Tuning an antibody Fv against a bacterial DUF4258 protein

The target is a bacterial DUF4258 domain-containing protein: MNCKEIAFSRHAVQRMFERGISRDAVVSTLSAGEVIDEYPTDQPYPSVLMLGWFDGQPLHLVAAKDAISDHCIVITVYIPKVDQWMEGFRKRNLP

The starting Fv: VH: EVQLLESGGGLVQPGGSLRLSCAASGFTFSDYAMSWVRQAPGKGLEWVSSILRSGVRTYYADSVKGRFTISRDNSKNTLYLQMNSLRAEDTAVYYCARASDSITASAAGMEVWGQGTTVTVSS VL: QAVLTQPASLSASPGASASLTCTLRSGINVGNYLIYWYQQKPGSPPQYLLRYQSDSDKQQGSGVPSRFSGSKDASANAGILLISGLQSEDEADYYCMIRHDNNNVFGGGTKLTVL

Backbone model:
């Protein structure tokens, strides 16, 4: 995403702290990451699931963007686990 | 067999408008992000625009923002590009492209390509 | 500064290997980018060859021979397309591409000549 401003939800900040996920890893994923899923009905704005890589580690984040202001909101962040994601971390194992 | 078939190219004057279509078959169209990529005569590839599966999220190259509009009709398996305020530098072959797999919403991996449709902007 | 830089041309002999580079501009790190590679022959649309993030996250395009492979050179900040066992049919234009700030950015392309 190309973001004028980046805001972090309380949930995202808690996950970053708990998992040792840096702001740089999140910013890198917003810029260089791949959109792997889309949530077009999310409120207040449509959101996407992004996959990025930082220091060889995969990262997932859910982000929304206000298309008028170009402000981005990071809703949640986590390190995807192999028991829940297929190799490459783009598709869930569950139907 | 997966197929993408572009149409709607032609000769148009500067400032004019043109609408391109891309008919998709052989796959579940609504599962894939789609892109337009163009190539000016004797030049390299230039990404133009992408649209995600639902049609809600769209992306544009800076050179076309405000002039071009990408859209899709998942019920008709068709991708569109509305081109307004055309300029000579928009002269190119326009390719329709499908994402590399149905897993990702991203249009970055352009695995399946059409044969292209030619747009010529000249007075 | 262009986001991606490719040499305009490269020549190599049949049976040899060619190493095609795709250099990212300063300020962005090749390690964070999924690198896509495309081949285009005259008069034809591009063909997807492969994508490469790492040895554990890569994909070969359908029907693309295993002699095409991707890698990265971190010290050069570059993606690499290696073509081994060169054949005359490998003579083509080759493009790299990355996704950067919601833009799909192509390199300028390299014309590979097989002599």
């Amino acid at each position: 995403m190309n973001c004028k401003e980046i805001a972090f939800s309380r949930h995202a900040v808690q996950r970053m702290f708990e998992r040792g996920i840096s702001r740089d890893a999140v910013v890198s994923t917003l810029s260089a990451g791949e959109v792997i899923d889309e949530y077009p009905t999310d409120q207040p704005y449509p959101s996407v699931l992004m996959l990025g890589w930082f220091d060889g580690q995969p990262l997932h984040l859910v982000a929304a963007k206000d298309a008028i202001s170009d402000h981005c909101i990071v809703i949640t962040v986590y390190i995807p686990k192999v028991d829940q994601w297929m190799e490459g971390f783009r598709k869930r194992n569950l139907p | 067999e997966v197929q993408l078939l572009e149409s709607g190219g032609g000769l148009v004057q500067p400032g004019g408008s043109l609408r391109l279509s891309c008919a998709a078959s052989g796959f579940t169209f609504s599962d894939y992000a789609m892109s337009w990529v163009r190539q000016a005569p004797g030049k390299g590839l230039e990404w133009v625009s992408s649209i995600l599966r639902s049609g809600v999220r769209t992306y544009y190259a800076d050179s076309v923002k405000g002039r071009f509009t990408i859209s899709r009709d998942n019920s008709k398996n068709t991708l569109y590009l509305q081109m307004n305020s055309l300029r000579a530098e928009d002269t190119a072959v326009y390719y329709c492209a499908r994402a590399s797999d149905s897993i990702t919403a991203s249009a970055a991996g352009m695995e399946v390509w059409g044969q292209g449709t030619t747009v010529t902007v000249s007075s | 500064q262009a986001v991606l830089t490719q040499p305009a041309s490269l020549s190599a002999s049949p049976g040899a290997s060619a190493s095609l580079t795709c250099t990212l501009r300063s300020g962005i790190n090749v390690g964070n980018y999924l690198i896509y590679w495309y081949q285009q022959k005259p008069g034809s649309p591009p063909q997807y060859l492969l994508r490469y993030q790492s040895d554990s996250d890569k994909q070969q395009g359908s029907g693309v021979p295993s002699r095409f492979s991707g890698s990265k050179d971190a010290s050069a900040n570059a993606g690499i397309l290696l073509i081994s066992g060169l054949q005359s049919e490998d003579e083509a234009d080759y493009y790299c591409m990355i996704r950067h700030d919601n833009n799909n950015v192509f390199g300028g392309g390299t014309k590979l000549t097989v002599l």

The site centers on a target strand, Glu34 to Tyr39, that mixes acidic and hydrophobic side chains. Around it lie Pro40, Pro46 and Val48, the helix carrying Ser31, the N-terminus, Trp53, and a loop bearing Arg90 and Lys91.

All structures and binding effects here are computed, not measured. Numbering is sequential along each chain. Binder residues are labelled heavy or light, and unlabelled residues belong to the target.

Step 1 combines heavy R57T with light N32R and L34E. Heavy Arg57 hydrogen-bonds to the Pro46 backbone and rests on Val48, light Asn32 contacts Ser28 and Phe54, and light Leu34 grazes Glu34 and Arg90. Predicted binding is sharply reduced. No reliable pose emerges, though placing an acid beside Glu34 may contribute.

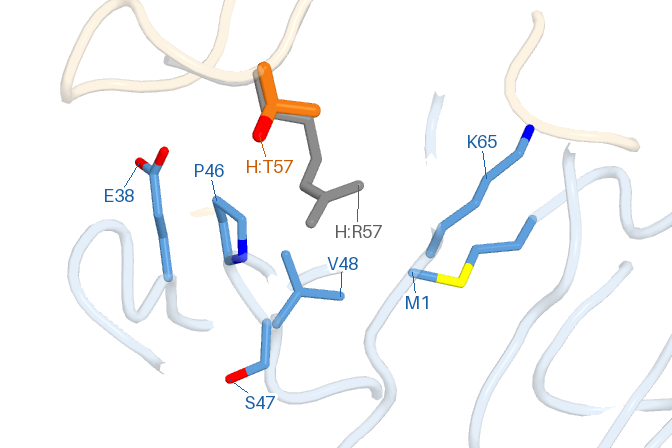
Heavy R57T overlaid on the earlier pose near Pro46 and Val48, with the old side chain gray, the new one orange and target residues blue. Throughout, dashed lines are the polar contacts of just the one model drawn; the text follows the consensus of the predictions, so the two can differ.

Step 2 tries heavy R53E and S54A with light R51N. Heavy Arg53 forms a salt bridge with Asp37, heavy Ser54 hydrogen-bonds to Glu38, and light Arg51 sits near the like-charged Arg90. The variant is a far poorer predicted binder. Its placement is uncertain, but repulsion between heavy Glu53 and the acidic strand is plausible.

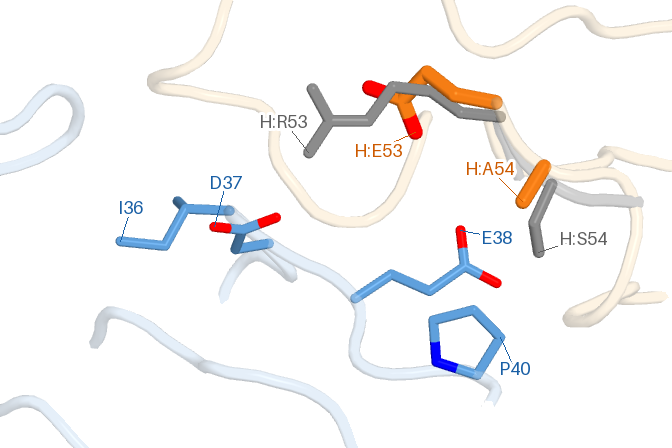
Heavy R53E and S54A overlaid on the earlier pose near Asp37 and Glu38.

Step 3 makes light L34P alone, replacing the leucine that skims Glu34 and Arg90. This is predicted to be very damaging. No dependable pose remains, and such faint contacts hardly explain it. With its present neighbors, proline may distort CDR-L1.

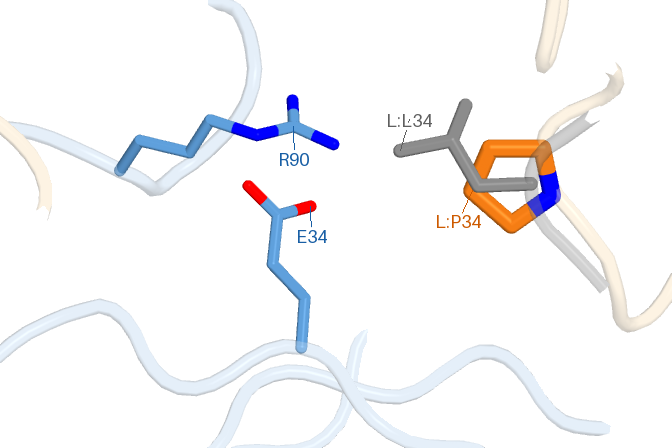
Light L34P near Glu34 and Arg90.

Step 4 brings heavy R53F and S54K together with light N102H. The original heavy pair holds Asp37 and Glu38, while light Asn102 bonds to the Met1 backbone. The result is expected to be a much weaker binder. It cannot be placed reliably, perhaps because two bulky replacements disrupt the polar fit to the strand.

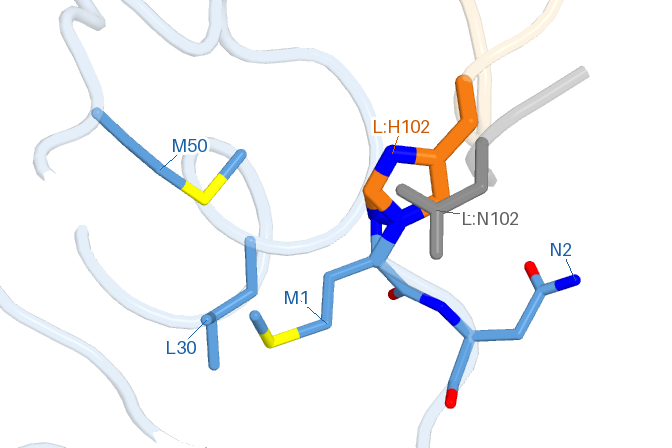
Light N102H near Met1 and Asn2.

Step 5 tests light Y36W, R51N, D101E and N102S. In that order, the old residues brush Glu34, approach Arg90, bond to Ser31 and bond to Met1. Predicted binding is essentially unchanged, so the starting Fv remains the working design. Light Trp36 and light Asn51 make no lasting contact, while light Glu101 and light Ser102 retain bonds to the target backbone, which may explain the tolerance.

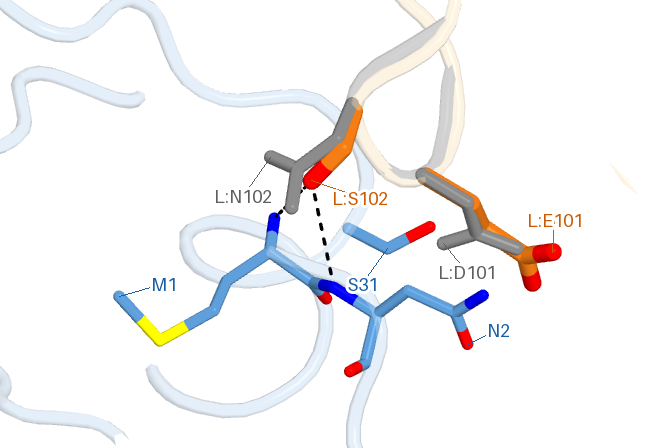
Light N102S and D101E near Met1, Asn2 and Ser31.

Step 6 is heavy R57Y, at the CDR-H2 arginine touching Pro46 and Val48. Predicted binding is improved, and this becomes the working design. The tyrosine lies against Met1, Pro46 and Val48 and hydrogen-bonds to the backbones of Pro46 and Lys65. A ring probably suits this largely nonpolar patch better than a flexible, charged side chain.

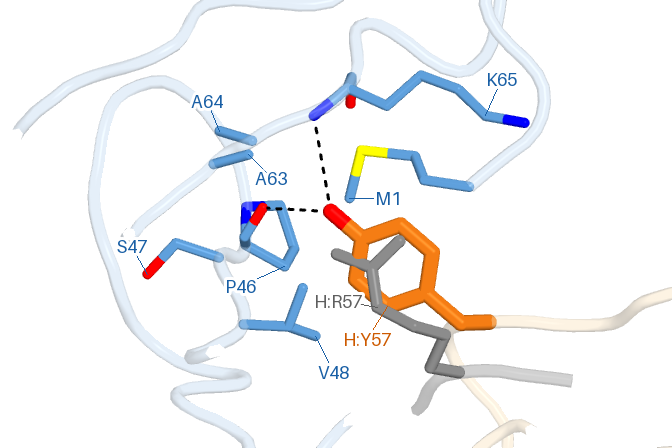
Heavy R57Y among Met1, Pro46, Val48 and Lys65.

Step 7 introduces heavy R53A and A105S with light S56N. Heavy Arg53 pairs with Asp37, heavy Ala105 rests on Val35, and light Ser56 skims Glu87 and Gly88. The set is predicted to be tolerated, without gain, and is not kept. The salt bridge goes, the Val35 contact fades, and light Asn56 stays peripheral. A backbone bond from heavy Ala53 to Glu38 may partly compensate.

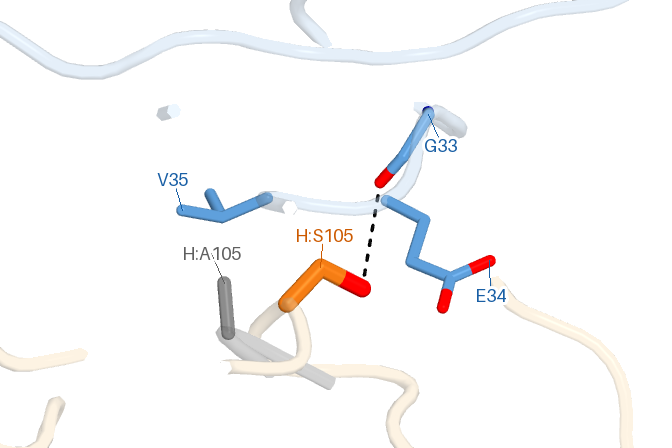
Heavy A105S near Gly33, Glu34 and Val35.

Step 8 makes light N32D, R99F and N102Q. Light Asn32 now contacts Phe54 and Asp55, light Arg99 touches Ala32 and bonds to the Gly33 backbone, and light Asn102 meets the N-terminus and Ser31. Together they are predicted to destabilize the complex severely. Light Gln102 keeps similar contacts, but light Asp32 nearly disengages, and light Phe99 leans on Gly33 and Glu34 without the bond. Added negative charge near Asp55 and Glu34 may be responsible.

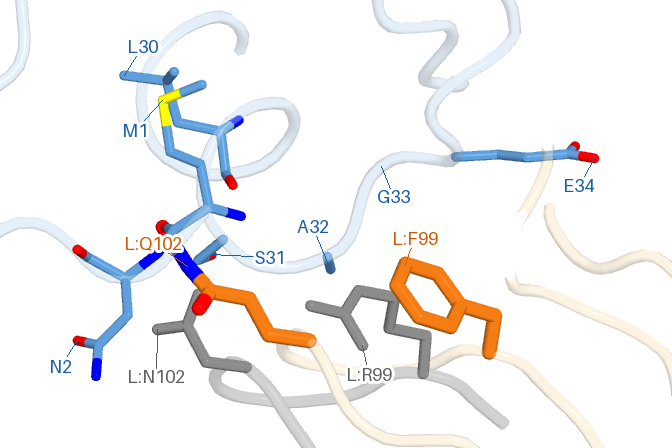
Light N102Q and R99F near Met1, Ser31, Gly33 and Glu34.

Step 9 joins heavy L52G and A105P to light N102S. Heavy Leu52 covers Val35 and Glu38, heavy Ala105 touches Val35, and light Asn102 reaches Met1, Asn2 and Ser31. Predicted binding is reduced. Heavy Gly52 loses contact, heavy Pro105 lies along Ile36 to Glu38, and light Ser102 holds only Met1. Nearby CDR-H2 contacts also disappear, suggesting that the leucine helps seat that loop.

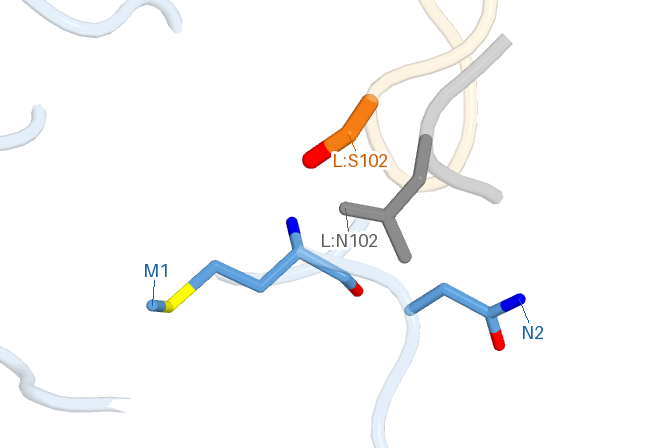
Light N102S near Met1 and Asn2, with the old binder overlaid on the new pose.

Step 10 changes only the framework arginine near Arg90, with light R51V. This is a poorer predicted binder. Valine has no stable target contact, and relieving a like-charge pairing would ordinarily help, so the contacts leave this unexplained.

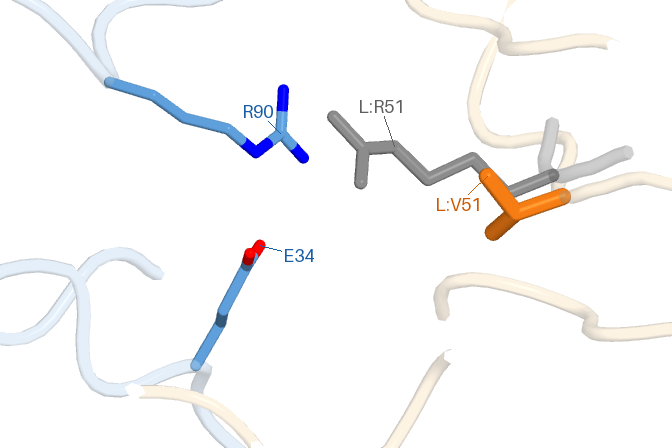
Light R51V near Glu34 and Arg90.

Step 11 is heavy R53N, at the salt-bridge partner of Asp37. The mutation is predicted to be damaging. Asparagine makes a backbone bond to Glu38 but loses the charge pair. That may matter, though it cannot be the whole explanation, since alanine was tolerated within step 7.

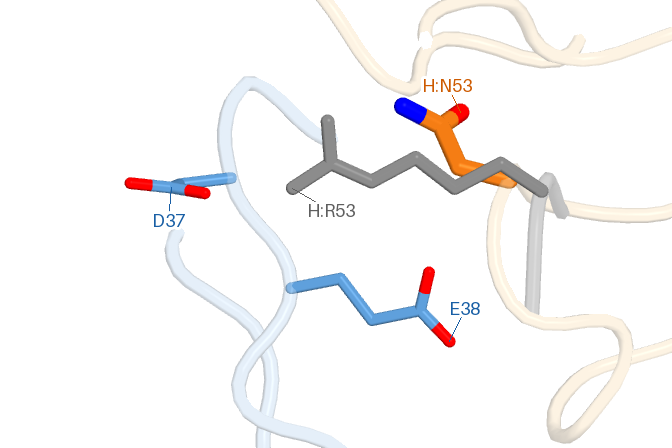
Heavy R53N beside Asp37 and Glu38.

Step 12 combines light L34P, R99Q and D101N. Light Leu34 grazes Glu34 and Arg90, light Arg99 holds Ala32 and Gly33, and light Asp101 now only brushes Ser31. The trio is predicted to stabilize the complex and is carried forward. Light Pro34 presses on Glu34, light Gln99 sits loosely, and light Asn101 contacts Met1 and Asn2 and bonds to the Ser31 backbone. Compared with step 3, the proline's effect seems to depend on context, either the CDR-L3 mutations or heavy Tyr57.

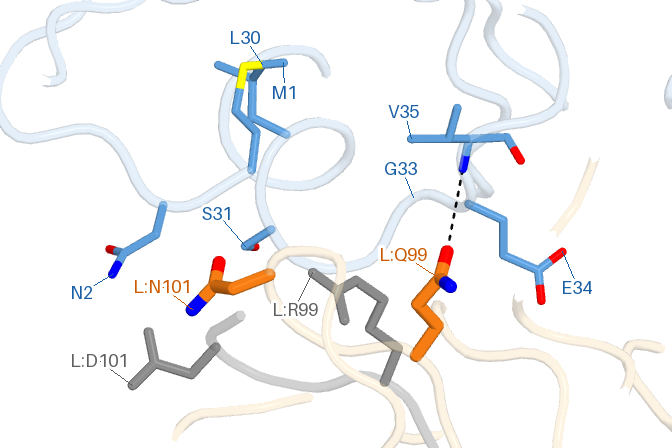
Light R99Q and D101N near Met1, Asn2, Ser31 and Gly33.

Step 13 makes heavy S54M, Y57R, S106R and A108F. Heavy Ser54 bonds to Glu38, heavy Tyr57 covers Glu38 and Pro46 to Val48, and the other two skim Glu34. A far weaker binder is expected. No trustworthy pose is found, possibly because the ring is lost while larger side chains crowd the strand.

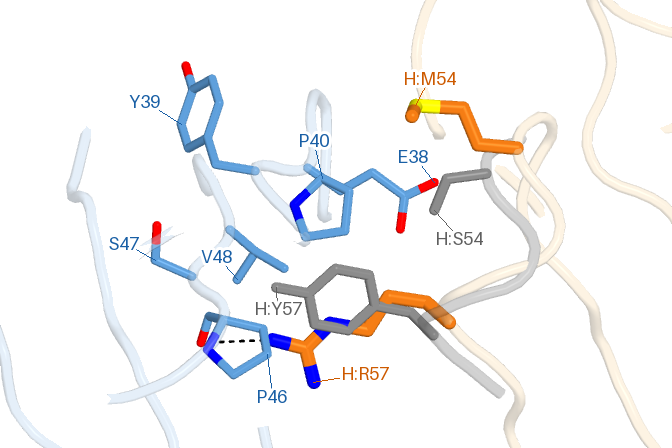
Heavy Y57R and S54M near Glu38, Pro40, Pro46 and Val48.

Step 14 tries heavy S102G, I103G and T104V with light S54P. Heavy Ser102 brushes Lys91 and heavy Ile103 leans on Arg90, while heavy Thr104 and light Ser54 have no consistent contact. The combination is predicted to be advantageous and joins the working design. Heavy Gly102 bonds to Lys91 through its backbone, heavy Val104 nestles against Ile36, Arg90 and Lys91, and heavy Ala105 gains a backbone bond with Ile36. Heavy Gly103 hardly reaches the target, and light Pro54 stays clear. The glycines may let CDR-H3 settle so that valine meets nonpolar surface, although no mutation is isolated.

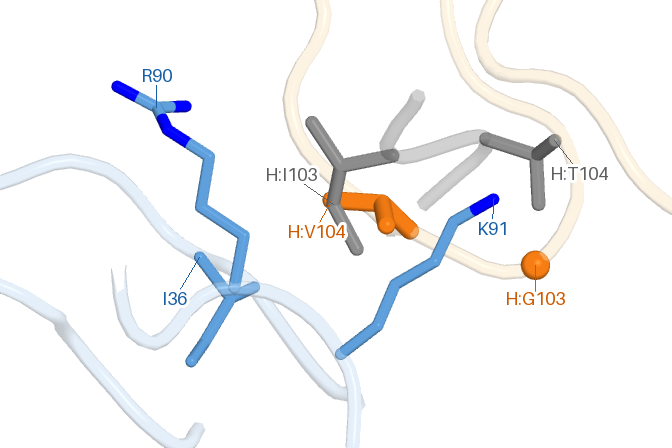
Heavy T104V and I103G near Ile36, Arg90 and Lys91.

Step 15 tests heavy Y57W and Y59N with light D57S. Heavy Tyr57 covers the proline patch and bonds to the Tyr39 and Ser47 backbones, heavy Tyr59 grazes Val35, and light Asp57 bonds to Trp53 and pairs with Arg90. Predicted binding is reduced. Tryptophan stays on the patch without those bonds, heavy Asn59 is disengaged, and light Ser57 touches only Glu87. Losing the aspartate's polar contacts is one plausible cause.

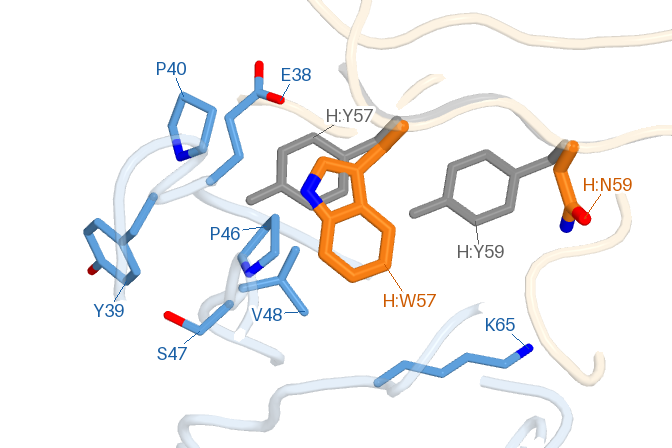
Heavy Y57W and Y59N near Glu38, Pro46, Ser47 and Val48.

Step 16, heavy Y57F, removes the hydroxyl from the tyrosine bonded to Tyr39 and Ser47. Predicted binding is about unchanged, and tyrosine stays. Phenylalanine still covers Glu38 and Pro46 to Val48, suggesting that the ring matters more than the hydrogen bonds.

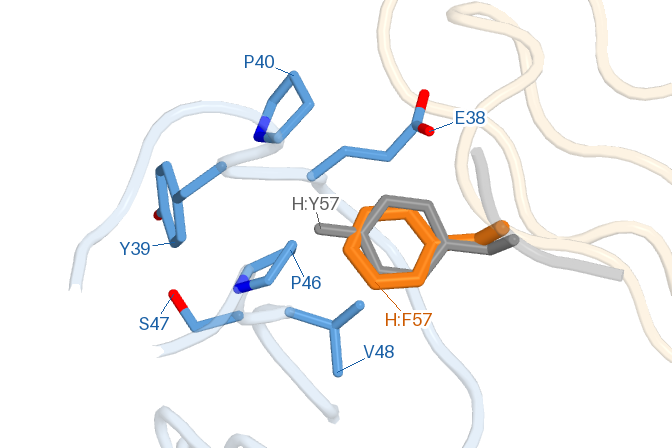
Heavy Y57F near Tyr39, Pro46, Ser47 and Val48.

The best design comes from step 14 and is a far better predicted binder than the start, with a confidently modelled interface. It carries heavy R57Y, S102G, I103G and T104V, plus light L34P, S54P, R99Q and D101N: VH: EVQLLESGGGLVQPGGSLRLSCAASGFTFSDYAMSWVRQAPGKGLEWVSSILRSGVYTYYADSVKGRFTISRDNSKNTLYLQMNSLRAEDTAVYYCARASDGGVASAAGMEVWGQGTTVTVSS VL: QAVLTQPASLSASPGASASLTCTLRSGINVGNYPIYWYQQKPGSPPQYLLRYQPDSDKQQGSGVPSRFSGSKDASANAGILLISGLQSEDEADYYCMIQHNNNNVFGGGTKLTVL

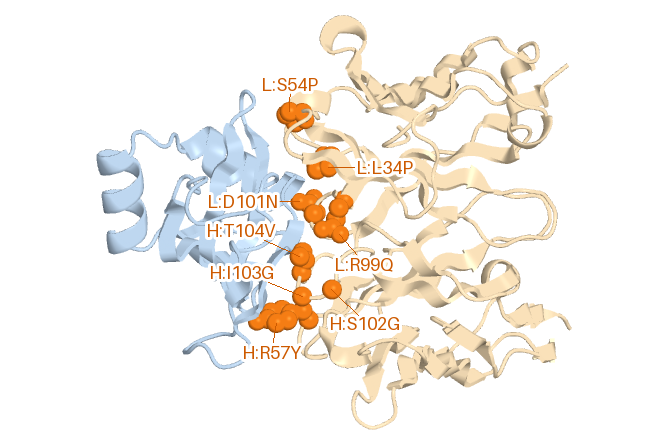
The final complex, with the target pale blue, the binder pale orange and the changed side chains as orange spheres.

Overall, the predictions favor an aromatic ring, tyrosine or phenylalanine, at heavy 57 over Pro46 and Val48. Along the acidic strand they favor hydrophobic heavy Leu52, positive heavy Arg53 facing Asp37 and Glu38, and small, polar heavy Ser54. In CDR-H3, glycines at heavy 102 and 103 with valine at heavy 104 are favored as a group, while small heavy Ala105 and heavy Ser106 pair with the strand's backbone.

On the light chain, the favored design keeps an acid at 57 for Trp53 and Arg90, and polar residues at 101 and 102 for Ser31 and the N-terminus. Light Pro34 is supported only in combination. The predictions argue against heavy R53N and light R51V and, less certainly because the mutations came in groups, against stripping heavy Leu52, enlarging heavy Ser54, or placing acids beside Glu34, Asp37 or Asp55.